# A minibinder for a PA2169 family helical bundle

A threonine stands out on the surface we are looking at, offering a hydroxyl group along a helical stretch rich in valines. It belongs to our target, a PA2169 family four-helix-bundle protein from Solimonas. Every structure and binding outcome here is a computer prediction, and none is an experimental measurement.

Here is the target: MNRNRQLVRHLIEVAKDGARFYDDALRHVDDPNLRATFEEMAVAKRELITGLSARLRSDGVAPPMHGTVTGAVHKVCTDVAARLSPHREAQIYVAQLERVEQRLVDEVRGAITDTDDPMVRHTLEAYWPRVAQSRTCMRELKHSMMALAA

And here is the starting minibinder: MSKKEKLAKLAKEADKLNRKLRRLIKKGGIDVDEFDEEFDELDFDSDEEFLRSFIKLAKRFIKKAA

Modelled complex:
């Protein structure tokens, strides 16, 4: 598998970490406004996964069925932290989901820089505004919740 | 040690080992495909079992890279 296809496969894995993490947060957080935001972000991650997967399939390459090891460890560690501090549960999930979004932003930006395939670059650039907006949204939400807790 | 304290300690250890694992993978010291294959085979029914199984697997690969 060539380097450009490996970059796209990795991005799908990181996006799957995000979608699964939001789904996990939805199993734990009850605040309806936070839940609405998490649902929206999960949809955004699935749209990215679908678009990148279609690109791999057009090249005859099966998309990955899994996320990353780091994402799985991060998710379980977050569930543990929330269980240890139940009155901070929502704050913990929002803070960690912002980190998940930052990871995805960094990975997409890196892939845009690293790819030498103009079709891959154009595809990633088309998704970039949505990826960046999701991170900005979660960052602002995190800061808002930290200010109220102070 | 209480159940909560033990679980917190496992989570901290898993996070530390994952950071070390990532550094060794980046240096080429660990075959990421081999690790991921064994990771996908882990069998667990709880967060504690996941953390213990991950810690054991990570330590084995880190030791092998030494």
């Amino acid at each position: 598998m060539n380097r450009n296809r490996q970059l796209v496969r990795h991005l799908i894995e990181v996006a799957k970490d995000g979608a699964r993490f939001y789904d996990d947060a939805l199993r734990h957080v009850d605040d309806p406004n936070l839940r609405a935001t998490f649902e929206e972000m999960a949809v955004a991650k699935r749209e990215l996964i679908t678009g990148l997967s279609a690109r791999l399939r057009s090249d005859g390459v099966a998309p990955p069925m899994h996320g990353t090891v780091t994402g799985a460890v991060h998710k379980v560690c977050t569930d543990v932290a929330a269980r240890l501090s139940p009155h901070r549960e929502a704050q913990i999930y929002v803070a960690q989901l912002e980190r998940v979004e930052q990871r995805l932003v960094d990975e997409v930006r890196g892939a845009i820089t690293d790819t030498d395939d103009p079709m891959v670059r154009h595809t990633l650039e088309a998704y970039w505004p949505r990826v960046a907006q999701s991170r900005t949204c979660m960052r602002e939400l995190k800061h808002s919740m930290m200010a109220l807790a102070a | 040690m209480s159940k909560k304290e033990k679980l917190a300690k496992l989570a901290k250890e898993a996070d530390k080992l994952n950071r070390k694992l990532r550094r060794l993978i980046k240096k080429g010291g660990i075959d990421v495909d081999e690790f991921d294959e064994e990771f996908d085979e882990l069998d667990f029914d709880s967060d504690e079992e996941f953390l213990r199984s991950f810690i054991k697997l990570a330590k084995r690969f880190i030791k092998k890279a030494a």

The binder has three helices. Helix 1 runs past the target's T70, C77, V80 and L84, helix 2 meets V69, and helix 3 covers V73 and V76 and reaches R83. Each design mutates the best binder so far, which we call the template, and is judged against it.

## Around the target's T70 and V69

We begin with R22E and D47E, which together are highly favorable for predicted binding. On helix 1, R22 only grazes the target's T70, whereas E22 rests against it and forms a hydrogen bond. On helix 3, E47 keeps the salt bridge to the target's R83 but leaves V76. The binder's D15 also gains a salt bridge to the target's R99. An acid plausibly suits position 22, with target arginines nearby, though we cannot divide the credit. This design becomes the template.

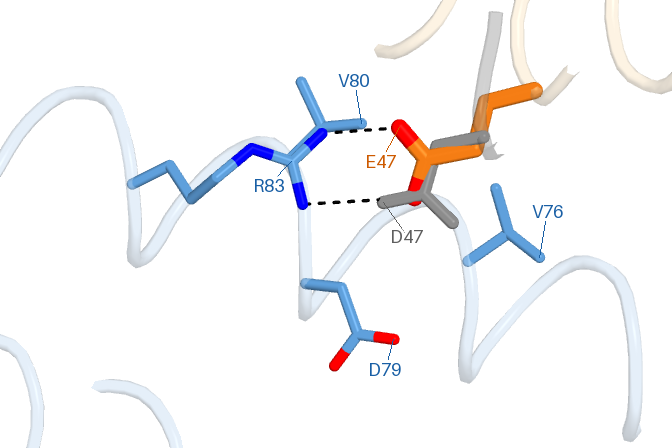
D47E beside the target's V76, D79, V80 and R83, with the old side chain gray, the new one orange and target residues blue. Here and below, any dashes link polar atoms that lie close in one sampled model; a bond that most other predictions lack is treated as absent in the text.

Predicted binding by the F39L variant falls far behind the template's. Both side chains sit on helix 2 against the target's V69, so the contacts don't explain the drop. Perhaps the larger ring fills this space better or supports the binder's fold.

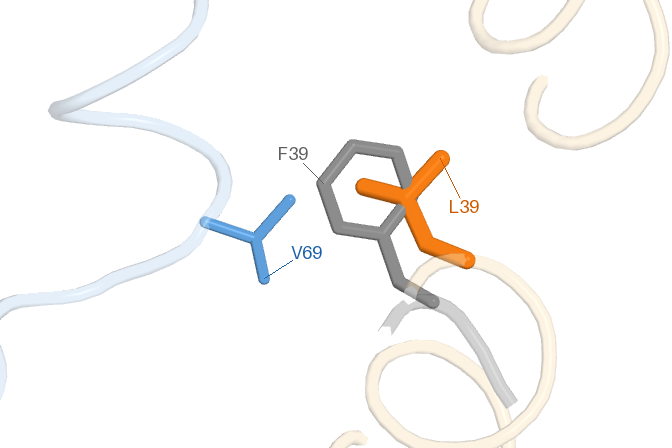
F39L beside the target's V69.

Once E22A and F50I are introduced, the binder is expected to be weaker. A22 loses the hydrogen bond to the target's T70. On helix 3, F50 covers the target's A72, V73 and V76, while I50 only brushes V76. Either loss could be responsible.

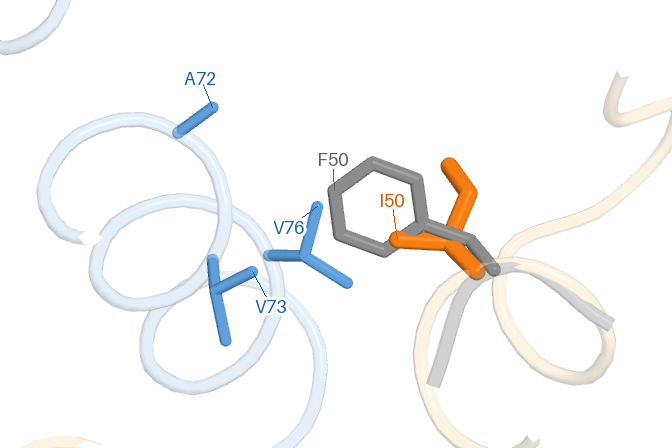
F50I with the target's A72, V73 and V76.

The N18D and E22Q pair seems to hurt predicted binding badly. Both new residues hydrogen-bond to the target's T70, but D18 gives up the asparagine's bond to its backbone and the contact with V73. Aspartate lacks an amide donor, which may matter here. Q22 drops the negative charge, and the binder's D15 loses its salt bridge to the target's R99.

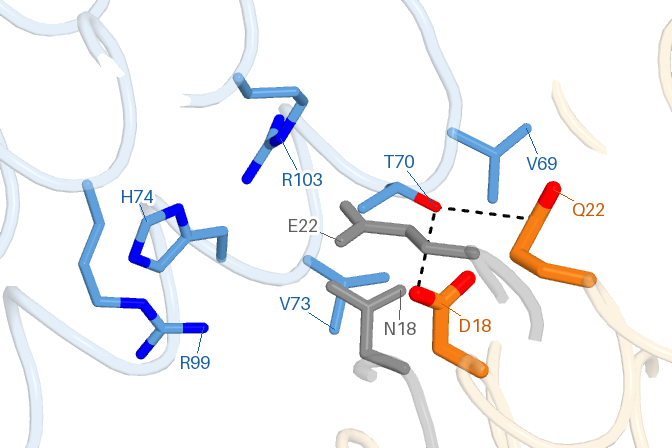
N18D and E22Q near the target's T70, V73, R99 and R103.

## Across the target's hydrophobic stripe

With A8L, D36L and F54V, the modelled complex weakens sharply. The binder's A8 and D36 lie at the margins in the template, while F54 covers the target's V69 and V73. Shrinking that ring could leave a gap, but the variant has no reliable placement, so we have no new contacts to read.

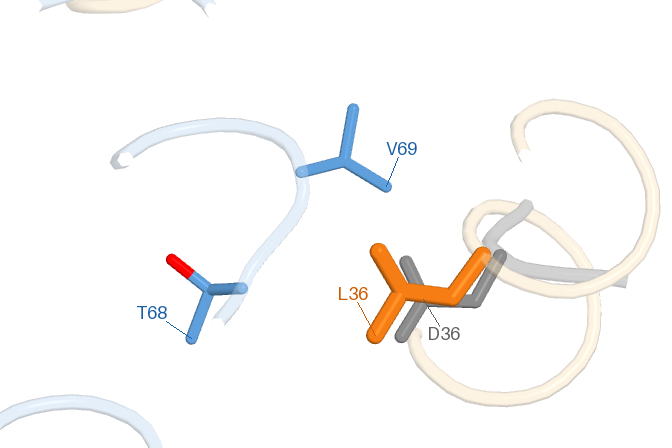
D36L near the target's T68 and V69, with the variant laid onto the template's pose.

K4I with L51W is very unfavorable for predicted binding. In the template, K4 on helix 1 touches the target's L84, and L51 on helix 3 touches V76. Tryptophan may be too bulky there, though again the binding arrangement is too uncertain to tell.

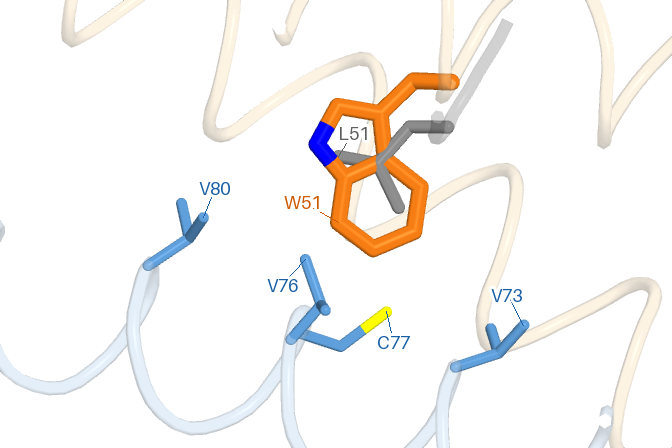
L51W near the target's V73, V76, C77 and V80, with the variant overlaid on the template's pose.

Computed binding by the R19T, E22I and F39W variant trails the template's by a wide margin. The binder settles differently altogether. T19 leaves the target's R99, I22 moves from T70 to H28, D79 and R83, and W39 moves from V69 to C77 and V80. Losing a polar anchor while enlarging a ring may spoil the original fit.

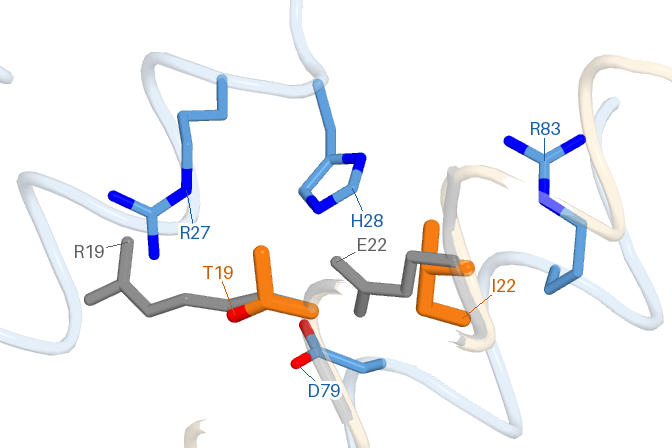
E22I and R19T with the target's R27, H28, D79 and R83, the old binder laid onto the new pose.

## Helix 2 and the polar rim

Once E22N, F35H and D36N go in, we have a much weaker predicted binder. Its position shifts, and none of the new residues holds a steady contact. The hydrogen bond from position 22 to the target's T70 disappears, as does F35's packing on V69. Asparagine may be too short for the first job, and histidine too polar for the second.

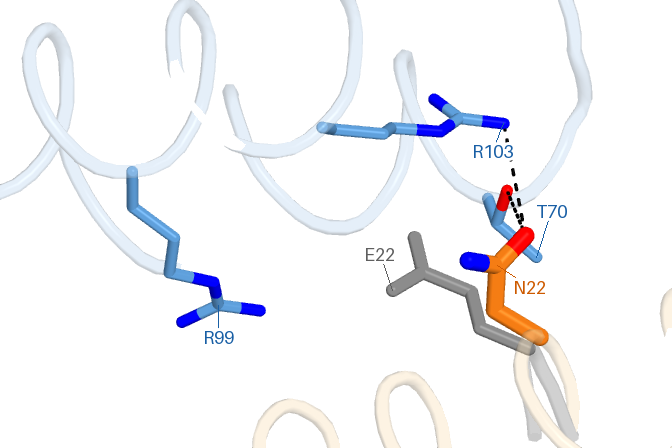
E22N near the target's T70, R99 and R103.

The D36N change alone seems to help predicted binding. Both residues just skim the target's V69, so the contacts offer no explanation, although shedding a charge beside a hydrophobic group could be useful. The result suggests that the previous design suffers from E22N, F35H or both. We carry D36N into the template.

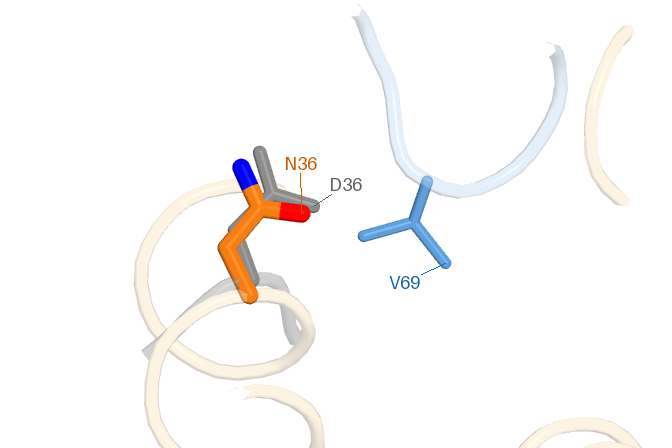
D36N beside the target's V69.

With D40W, the modelled complex holds about as well as before. D40 on helix 2 has no lasting contact, whereas tryptophan reaches the target's H66 and V69. Extra contact at this edge brings no evident gain, so the template keeps D40.

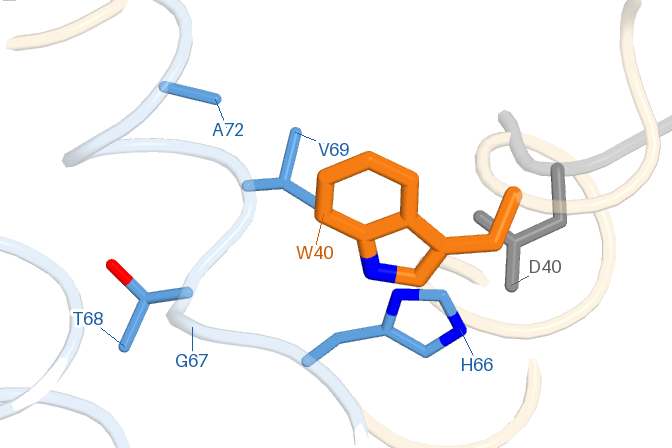
D40W near the target's H66, V69 and A72.

E22R with K26E is strongly unfavorable for predicted binding. In the current template, E22 forms a salt bridge with the target's R103. R22 still hydrogen-bonds to T70, but places a positive charge beside R99 and R103. Further along helix 1, E26 puts a negative charge near the target's E107. Repulsion at either place is a plausible cause.

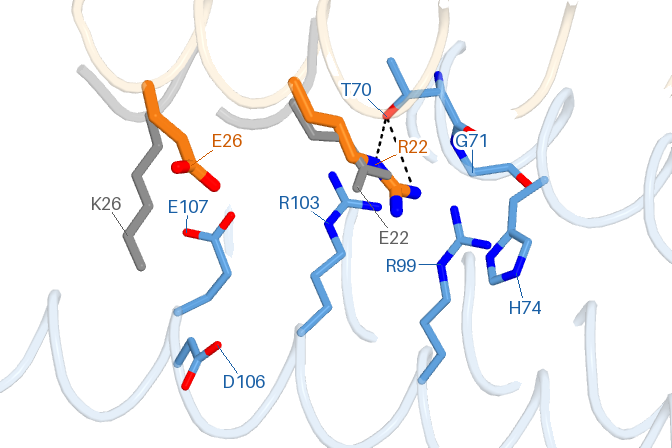
E22R and K26E with the target's T70, R99, R103, D106 and E107.

## Around the target's V80 and R83

Predicted binding by the A11L and L51M variant resembles the template's. On helix 1, L11 extends alanine's contact with the target's V80 to C77 and A81, while M51 trades V76 for V80. This patch apparently accepts these hydrophobic replacements without rewarding them, and neither is kept.

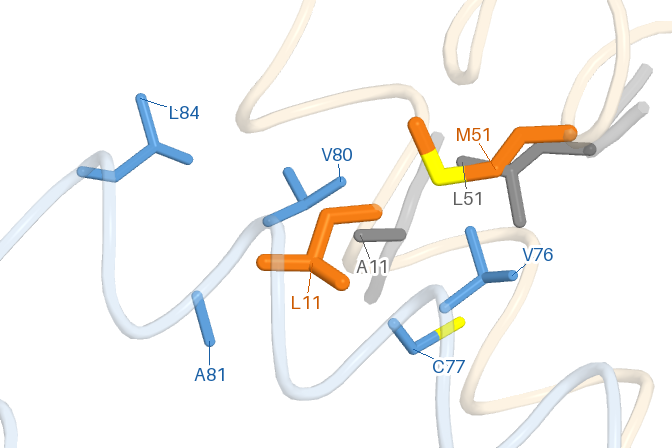
A11L and L51M with the target's V76, C77, V80, A81 and L84.

Once A11R, F50Y and L51M are introduced, the binder is predicted to be far weaker. It has no dependable docking position. Since M51 is tolerated in the previous design, suspicion falls on the charge replacing A11 against the target's V80, or the hydroxyl added to F50 near V73 and V76.

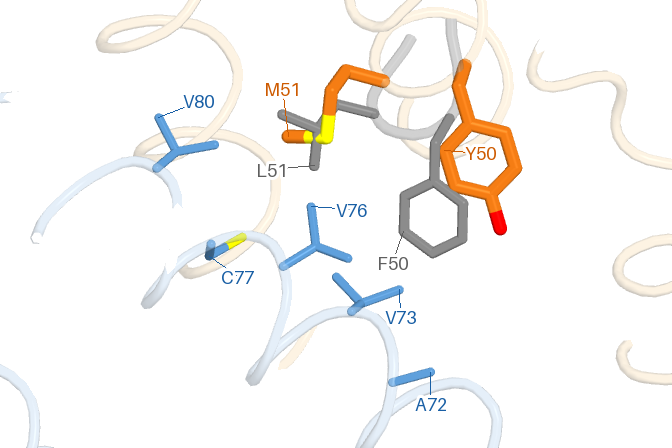
F50Y and L51M near the target's V73, V76 and V80, with the variant superimposed on the template's pose.

The combination of R19Q, E47D and F54Y seems to help computed binding. Q19 still lies against the target's R99, but without arginine's like charge. D47, the starting residue restored, keeps the salt bridge to the target's R83, touches V80 and no longer sits close to the acidic D79. Y54 stays on the target's V73. Reduced repulsion may contribute, though no mutation is isolated, and all three enter the template.

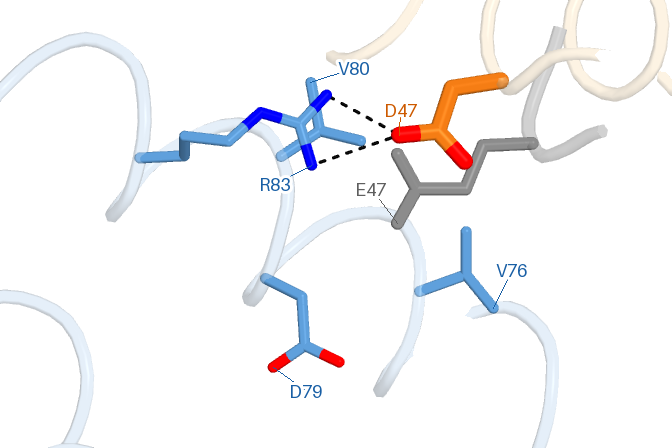
E47D with the target's V76, D79, V80 and R83.

With Q19R, L21A and F50L, the modelled complex stays about as strong. R19 brings positive charge back beside the target's R99, A21 loses a faint touch on T70, and L50 barely reaches V76. The binder's D47 and L51 pick up contact with that valine, perhaps compensating. Glutamine at 19 therefore looks dispensable, at least in this combination. The template is unchanged.

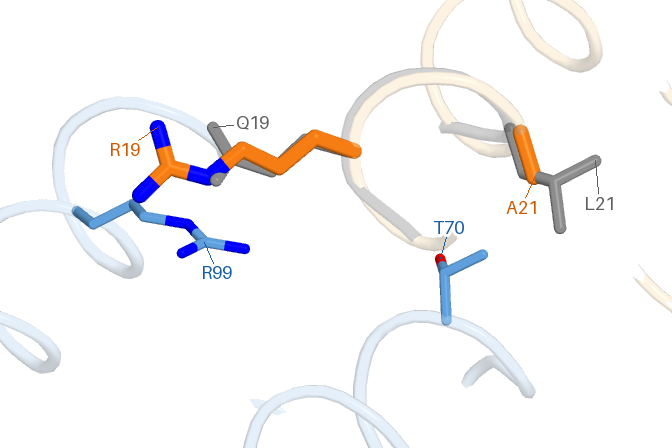
Q19R and L21A near the target's T70 and R99.

Q19R, D47A and R60K are together highly unfavorable for predicted binding. R19 again faces the target's R99, as it does in the neutral design we just saw, and position 60 on helix 3 makes no steady contact either way. A47 loses the salt bridge to the target's R83 and most of its contact with V80, making it the likeliest cause.

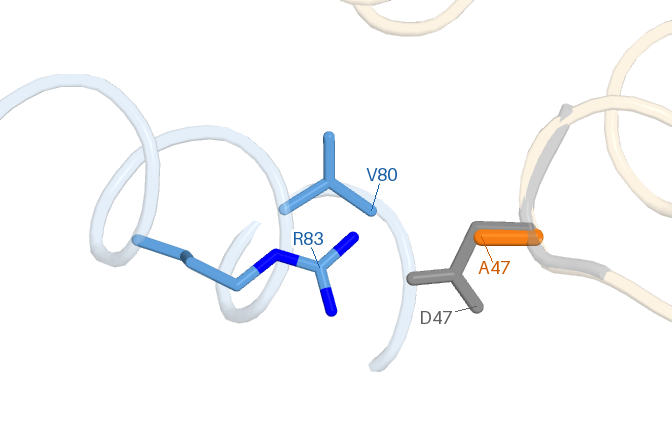
D47A beside the target's V80 and R83.

## Back at the target's T70

Expected binding by the N18L and F35M variant lags far behind the template's. L18 touches the target's T70 and H74, but its side chain cannot make asparagine's backbone hydrogen bond, and the binder's E22 loses its bond to T70 too. M35 only grazes the target's V69, which phenylalanine covers. Both the polar and the hydrophobic losses could matter.

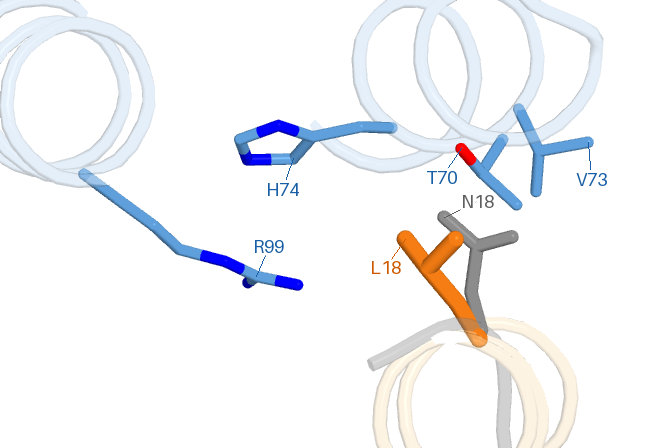
N18L with the target's T70, V73, H74 and R99.

## The whole interface

The best design overall is the template carrying R19Q, R22E, D36N and F54Y. It is predicted to bind far better than the start, with a confidently modelled interface.

Its sequence is: MSKKEKLAKLAKEADKLNQKLERLIKKGGIDVDEFNEEFDELDFDSDEEFLRSYIKLAKRFIKKAA

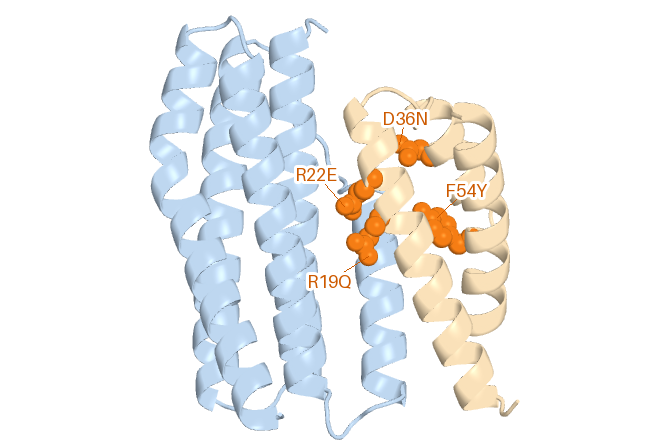
The final complex, with the target pale blue, the binder pale orange and side chains that differ from the start as orange spheres.

So what does this target want? The predictions favor polar partners for its T70: asparagine at binder position 18 to reach the backbone, and glutamate at 22, which also pairs with the target's R103. They favor acids at 15 and 47, opposite the target's R99 and R83. Between these, they favor aromatic residues at 35, 39 and 54 over the target's V69 and V73, with nonpolar side chains at 7, 11, 50 and 51 along its V76 to L84 stretch. At 36, asparagine is preferred to aspartate.

The predictions argue against leucine at 39. More tentatively, because these mutations come in groups, they argue against removing the acids at 22 and 47, replacing N18 or F35, shrinking the ring at 54, or placing arginine at 11 or tryptophan at 51. Extra hydrophobic contact at 11 or 40 brings no clear predicted benefit.